The starting design is an antibody Fv that sits against a helix of its target, the bacterial UPF0102 protein A2Y95_13105. Every structure and binding effect described here comes from computation, not experiment.

Target: MRRRTGATGEALARRALEREGYRVLSCNYRCRYGEVDLVAEERGIIAFVEVKTRRGGAFGLPALAVTRAKRGRMIRVALHYLATNRLTGVTARFDVVSVIASSEGWKVEILRNAFSVEEGG

Starting design: VH: EVQLQQSGPELVKPGASVKMSCKASGYNFTDSSMNWVKQSHGKSLEWIGRIIPWANFIFYNQKFKGKATLTVDKSSRTAHMELRSLTSADSALYFCVRPEGLLSNDFAYWGQGTTVTVSS VL: DILLTQSPAILSVSPGERVSFSCRASQSVYNDLHWYQQRTNGSPRLVIKYASQSVSGIPSRFSGSGSGTDFTLSINSVESEDIADYYCQQDEQLRSTFGGGTKLEIK

Binder residues carry H: (heavy chain) or L: (light chain), target residues have no prefix, and numbering is sequential along each chain. In CDR-H2, H:I52, H:W54, H:F57 and H:F59 cover a hydrophobic patch around I75, L79, L82 and V117. H:L103 in CDR-H3 touches A83, while L:E92, L:Q93 and L:L94 in CDR-L3 surround R76. Each mutant is built from and compared with the reference, the best design so far.

Q: What does H:W54F/H:F57W/L:E92D do?

A: Predicted binding is stronger, and this becomes the reference. The pose shifts: H:F54 trades L79 for L87 and keeps its backbone hydrogen bond to G89, while H:W57 trades A92 and F94 for L82. The shorter L:D92 only grazes R76, but H:L103 gains a backbone hydrogen bond to Y33. The rearranged rings may fit the patch better, though no substitution is tested alone.

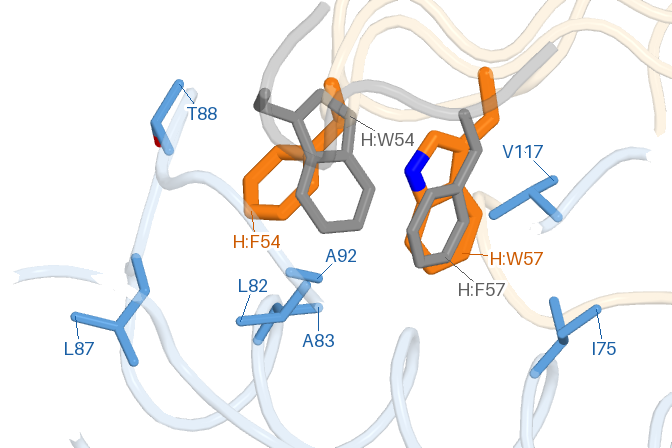
H:W54F/H:F57W near I75, L82 and A83, with old side chains gray, new ones orange and target residues blue. Here and below, any dashes link polar atoms that lie close in one sampled model; the description keeps to bonds found in a majority of the models.

Q: How does H:W57V/L:D91Q/L:R95N compare?

A: Predicted binding is much weaker, with no reliable placement on the target. Valine is probably too small to cover I75, L79, L82 and V117 as H:W57 does, and glutamine cannot reproduce the L:D91 salt bridge to R76. The reference stays.

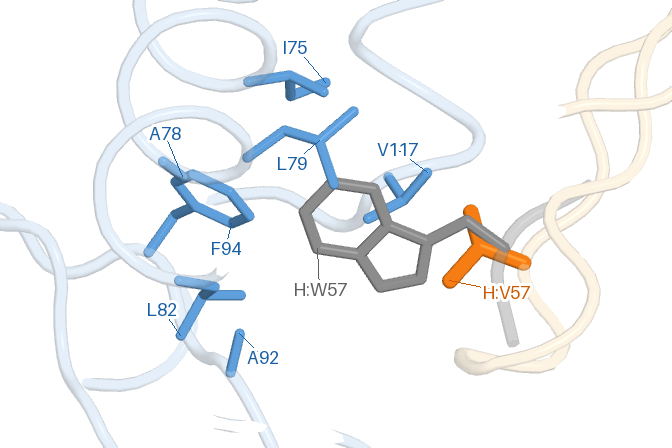
H:W57V laid onto the reference pose, near I75, L79 and V117.

Q: What follows from H:I52V/H:L103P/L:L94S?

A: The modelled interface deteriorates. H:V52 hardly reaches L79, and H:P103 exchanges the hydrogen bond to Y33 for one to R76. L:S94 bonds to the G72 backbone but gives up leucine's contacts with I75 and R76. Lost hydrophobic contact may outweigh new salt bridges to R73 and R76.

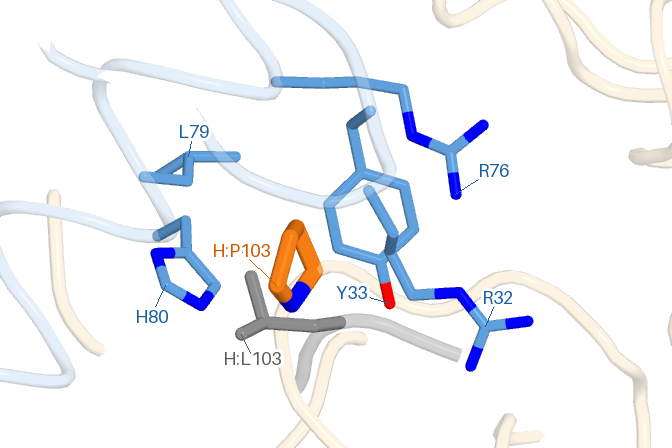
H:L103P beside Y33, R76, L79 and H80.

Q: And H:L102G/L:D91W/L:L94D?

A: This mutant is predicted to be severely damaging, and its position is uncertain. Glycine removes the side chain that meets L79, tryptophan replaces an R76 salt bridge with bulk, and aspartate puts charge where L:L94 lies against I75. Any of these could contribute.

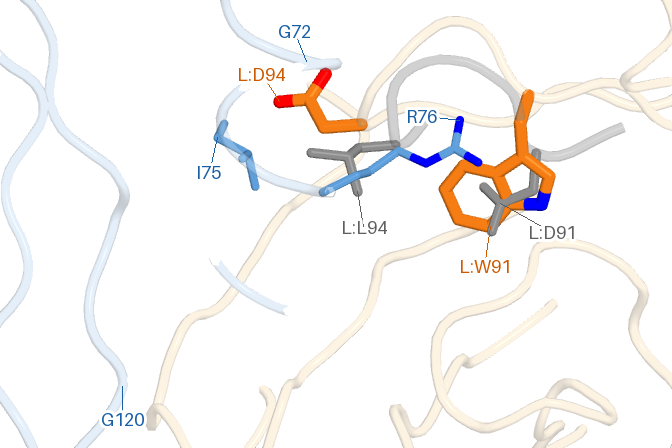
L:L94D/L:D91W near G72, I75 and R76.

Q: What happens with H:W57F/L:Q93F/L:R95P?

A: Predicted binding is sharply reduced. The pose moves, H:F57 loses I75 while reaching A92, and L:P95 leaves G121. L:F93 still touches A69. New CDR-H2 backbone bonds to E118 and G120 apparently cannot offset these losses and weaker CDR-H3 contact with L79 and Y33.

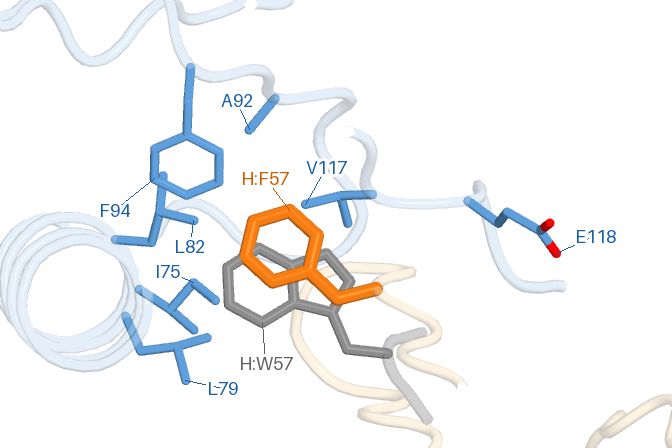
H:W57F among I75, L79, L82 and V117.

Q: How does H:W57F/H:E100G/L:D92E fare?

A: It is expected to reduce affinity greatly. H:F57 trades L82 for A92 and F94, L:E92 regains its backbone bond to R76, and H:100 has no lasting target contact either way. H:F59 and L:R95 lose G121, but the contacts hardly explain so large a drop.

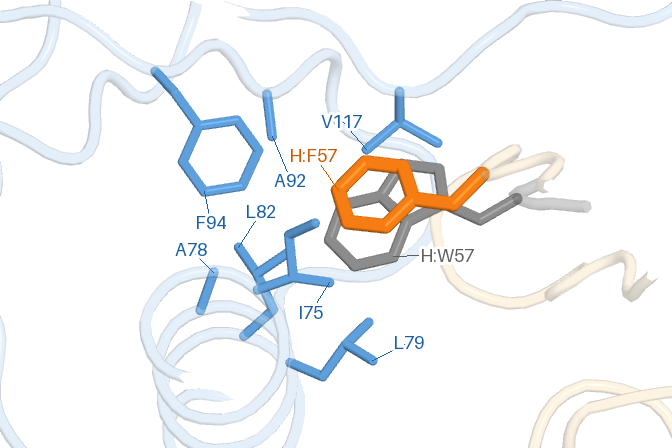
H:W57F near L79, A92 and F94.

Q: What is the effect of H:F54Y/H:F59Q?

A: Predicted binding is weaker. H:Y54 hydrogen-bonds to the backbones of L82 and L87, but the bond to G89 disappears. H:Q59 keeps V117 and loses I75 and G121, suggesting that a polar side chain covers this surface less well than a ring.

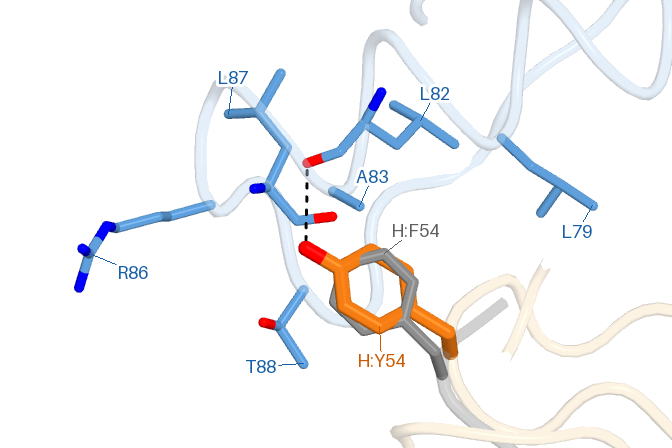
H:F54Y beside L82, A83, L87 and T88.

Q: What about H:W57L/H:F59E?

A: The modelled interface deteriorates badly, leaving no dependable pose. Both original rings contact I75 and V117. Shrinking one and replacing the other with a carboxylate probably leaves this hydrophobic surface poorly matched.

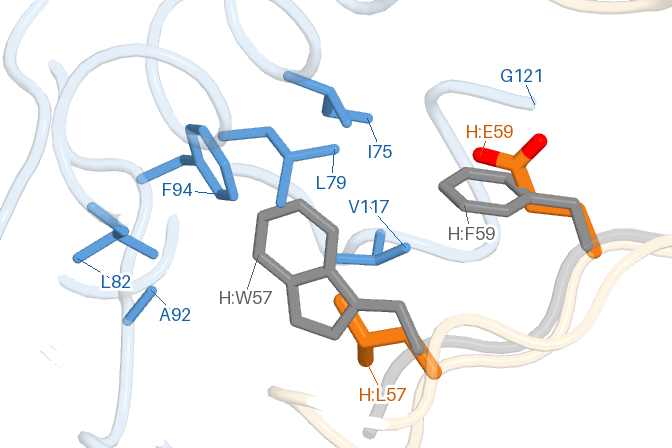
H:W57L/H:F59E laid onto the reference pose, near I75, L79 and V117.

Q: Where does L:D91G/L:R95F lead?

A: Predicted binding is essentially unchanged, and the reference stays. Neither new residue keeps steady contact with the target. The salt bridge to R76 goes, but so does the like-charge approach of L:R95 to R68, and H:N56 gains hydrogen bonds to G120. These effects may cancel, so the L:D91 salt bridge appears dispensable here.

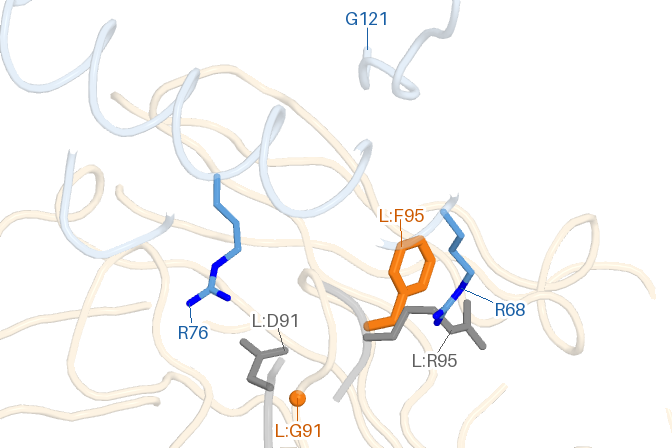
L:R95F/L:D91G with R68, R76 and G121.

Q: What comes of H:L103R/H:S104F/L:D91N?

A: Predicted binding is far weaker, and the binder cannot be placed with confidence. Arginine brings charge to where H:L103 meets Y33, L79 and H80, and phenylalanine adds bulk where H:S104 just brushes Y33. Either might disrupt CDR-H3, while L:N91 also removes the charge facing R76.

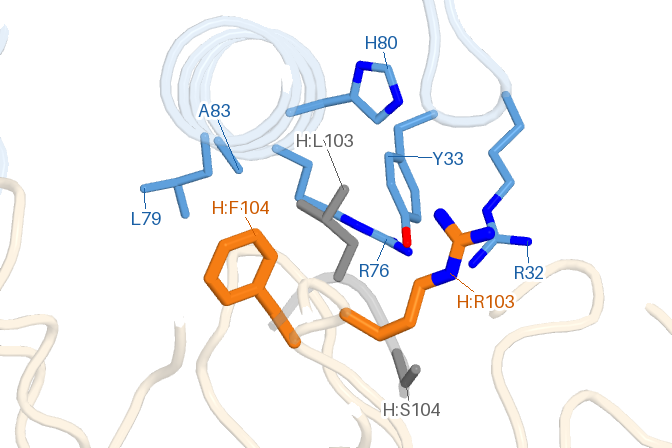
H:L103R/H:S104F near Y33, L79 and H80.

Q: How does the interface respond to H:W57F/H:L102P/L:L94E?

A: The combination is predicted to be highly damaging, with no trustworthy pose. The H:57 ring shrinks, proline may constrain CDR-H3 where H:L102 meets L79, and L:94 again becomes acidic beside I75. Their effects cannot be separated.

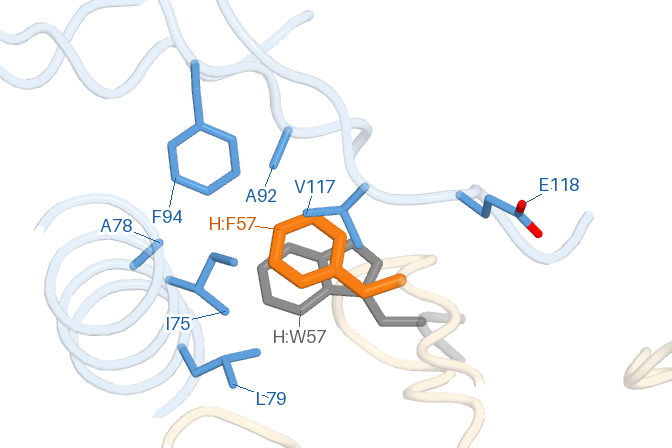
H:W57F with I75, L79, F94 and V117.

Q: What does H:W57F/H:L103F/L:R95P bring?

A: Predicted binding is strongly reduced. H:F57 stays in the patch, though without L82. H:F103 keeps leucine's neighbors but not its hydrogen bond to Y33, and L:P95 loses G121. H:L102 also leaves L79 and H:N105 releases R76, so a loosened CDR-H3 may contribute.

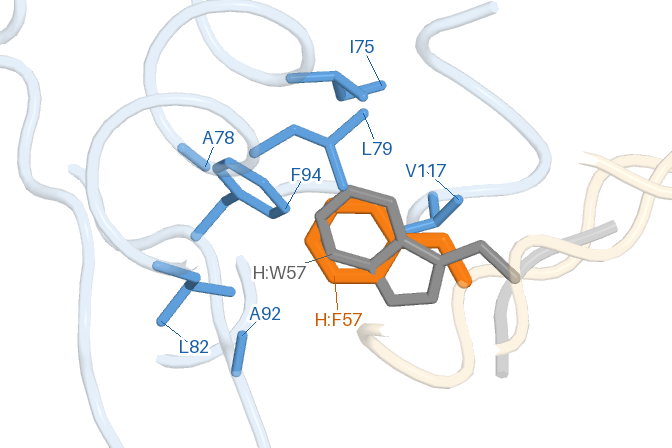
H:W57F near I75, A78, L79 and F94.

Q: And H:L102M/H:L103I/L:Q93M?

A: The modelled interface improves, making this the reference. H:M102 moves from L79 to A83, H:I103 retains only H80, and L:M93 reaches Y33 instead of A69. L:N31 and L:D32 in CDR-L1 now engage R32 through a hydrogen bond and a salt bridge, and L:D92 pairs with R76. The gain plausibly comes from these polar contacts, all made by unchanged residues.

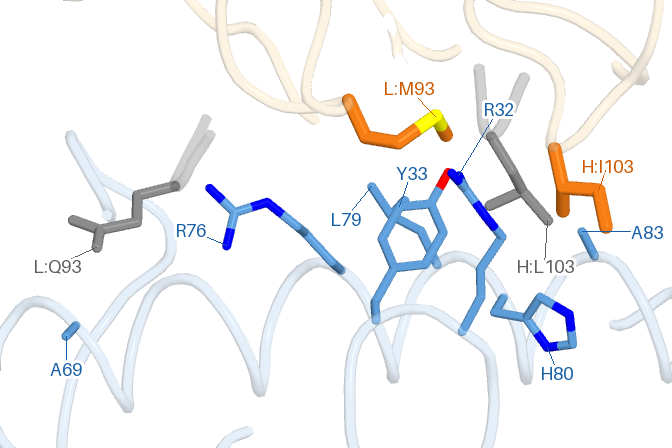
H:L103I/L:Q93M near R32, Y33, R76 and H80.

Q: What happens with H:M102R/L:R95Y?

A: This pair is expected to enhance affinity and becomes the reference. H:R102 keeps A83, hydrogen-bonds to its backbone and lies along R86 despite their like charges. L:Y95 ends the close approach of positive charge to R68, touches G121 and bonds to its backbone. H:T30 also gains T88. Either substitution could supply the benefit.

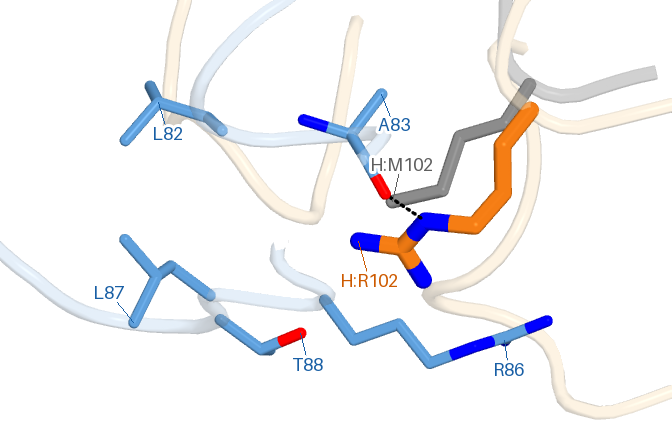
H:M102R beside A83 and R86.

Q: How does H:I52F/H:R102Q/L:D92N compare?

A: Predicted binding is reduced. H:F52 still meets L79, but H:Q102 loses R86 and the hydrogen bond to A83, and neutral L:N92 scarcely reaches R76. H:F54 also slips off A83 and T88. Losing polar anchors at both ends of the helix is a likely cause.

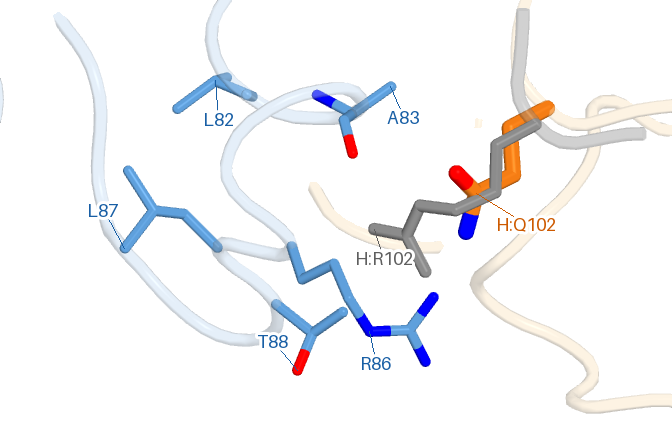
H:R102Q near A83 and R86.

Q: What does H:W57F/L:D92E do?

A: Predicted binding is much weaker. H:F57 touches the same residues as tryptophan, although a smaller ring may fill the patch less completely. L:E92 keeps the backbone bond to R76 but loses the salt bridge, and L:M93 leaves Y33. The two substitutions' shares remain unresolved.

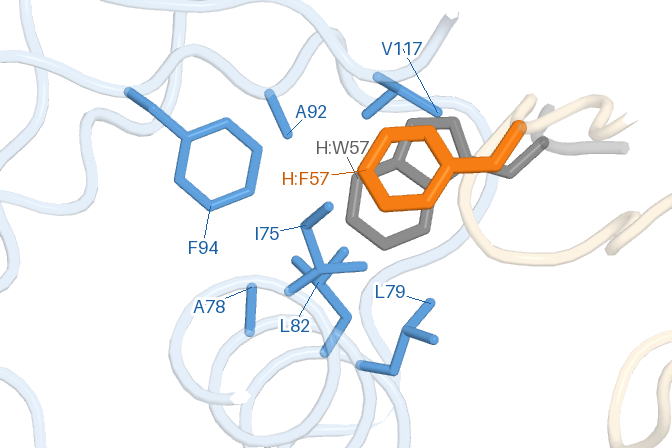
H:W57F among I75, L79, A92, F94 and V117.

The best design is the reference established by H:M102R/L:R95Y. It also carries H:W54F/H:F57W/H:L103I/L:E92D/L:Q93M, and its predicted binding is far stronger than the start's, with a confidently modelled interface.

Final design: VH: EVQLQQSGPELVKPGASVKMSCKASGYNFTDSSMNWVKQSHGKSLEWIGRIIPFANWIFYNQKFKGKATLTVDKSSRTAHMELRSLTSADSALYFCVRPEGRISNDFAYWGQGTTVTVSS VL: DILLTQSPAILSVSPGERVSFSCRASQSVYNDLHWYQQRTNGSPRLVIKYASQSVSGIPSRFSGSGSGTDFTLSINSVESEDIADYYCQQDDMLYSTFGGGTKLEIK

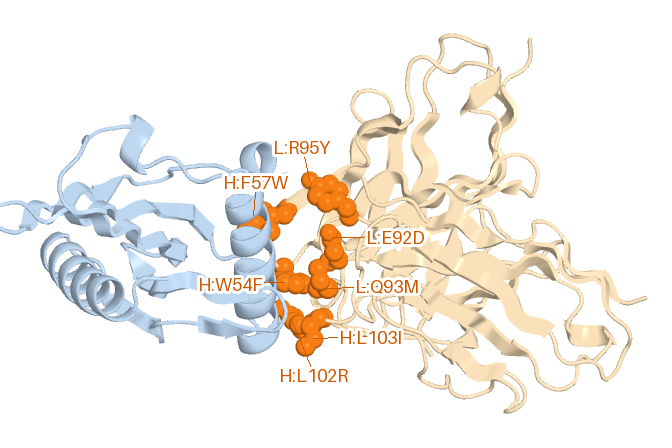
The final complex, with the target pale blue, the binder pale orange and side chains that differ from the start as orange spheres.

The predictions favor an aromatic CDR-H2 over the target's hydrophobic patch: phenylalanine at H:54 against L82 and A83, tryptophan at H:57 over I75, L79 and F94, and phenylalanine at H:59 against V117. Beside them, isoleucine at H:52 covers L79 and leucine at L:94 covers I75. Around this core, they favor aspartates at L:92 and L:32 facing R76 and R32, methionine at L:93 against Y33, and long hydrogen-bond donors, arginine at H:102 and tyrosine at L:95, reaching the backbones of A83 and G121.

They disfavor smaller side chains at H:57, even phenylalanine, polar or acidic ones at H:59 and L:94, and proline in the contacting loops. Because every mutant combines substitutions, these preferences are inferences from recurring patterns and modelled contacts.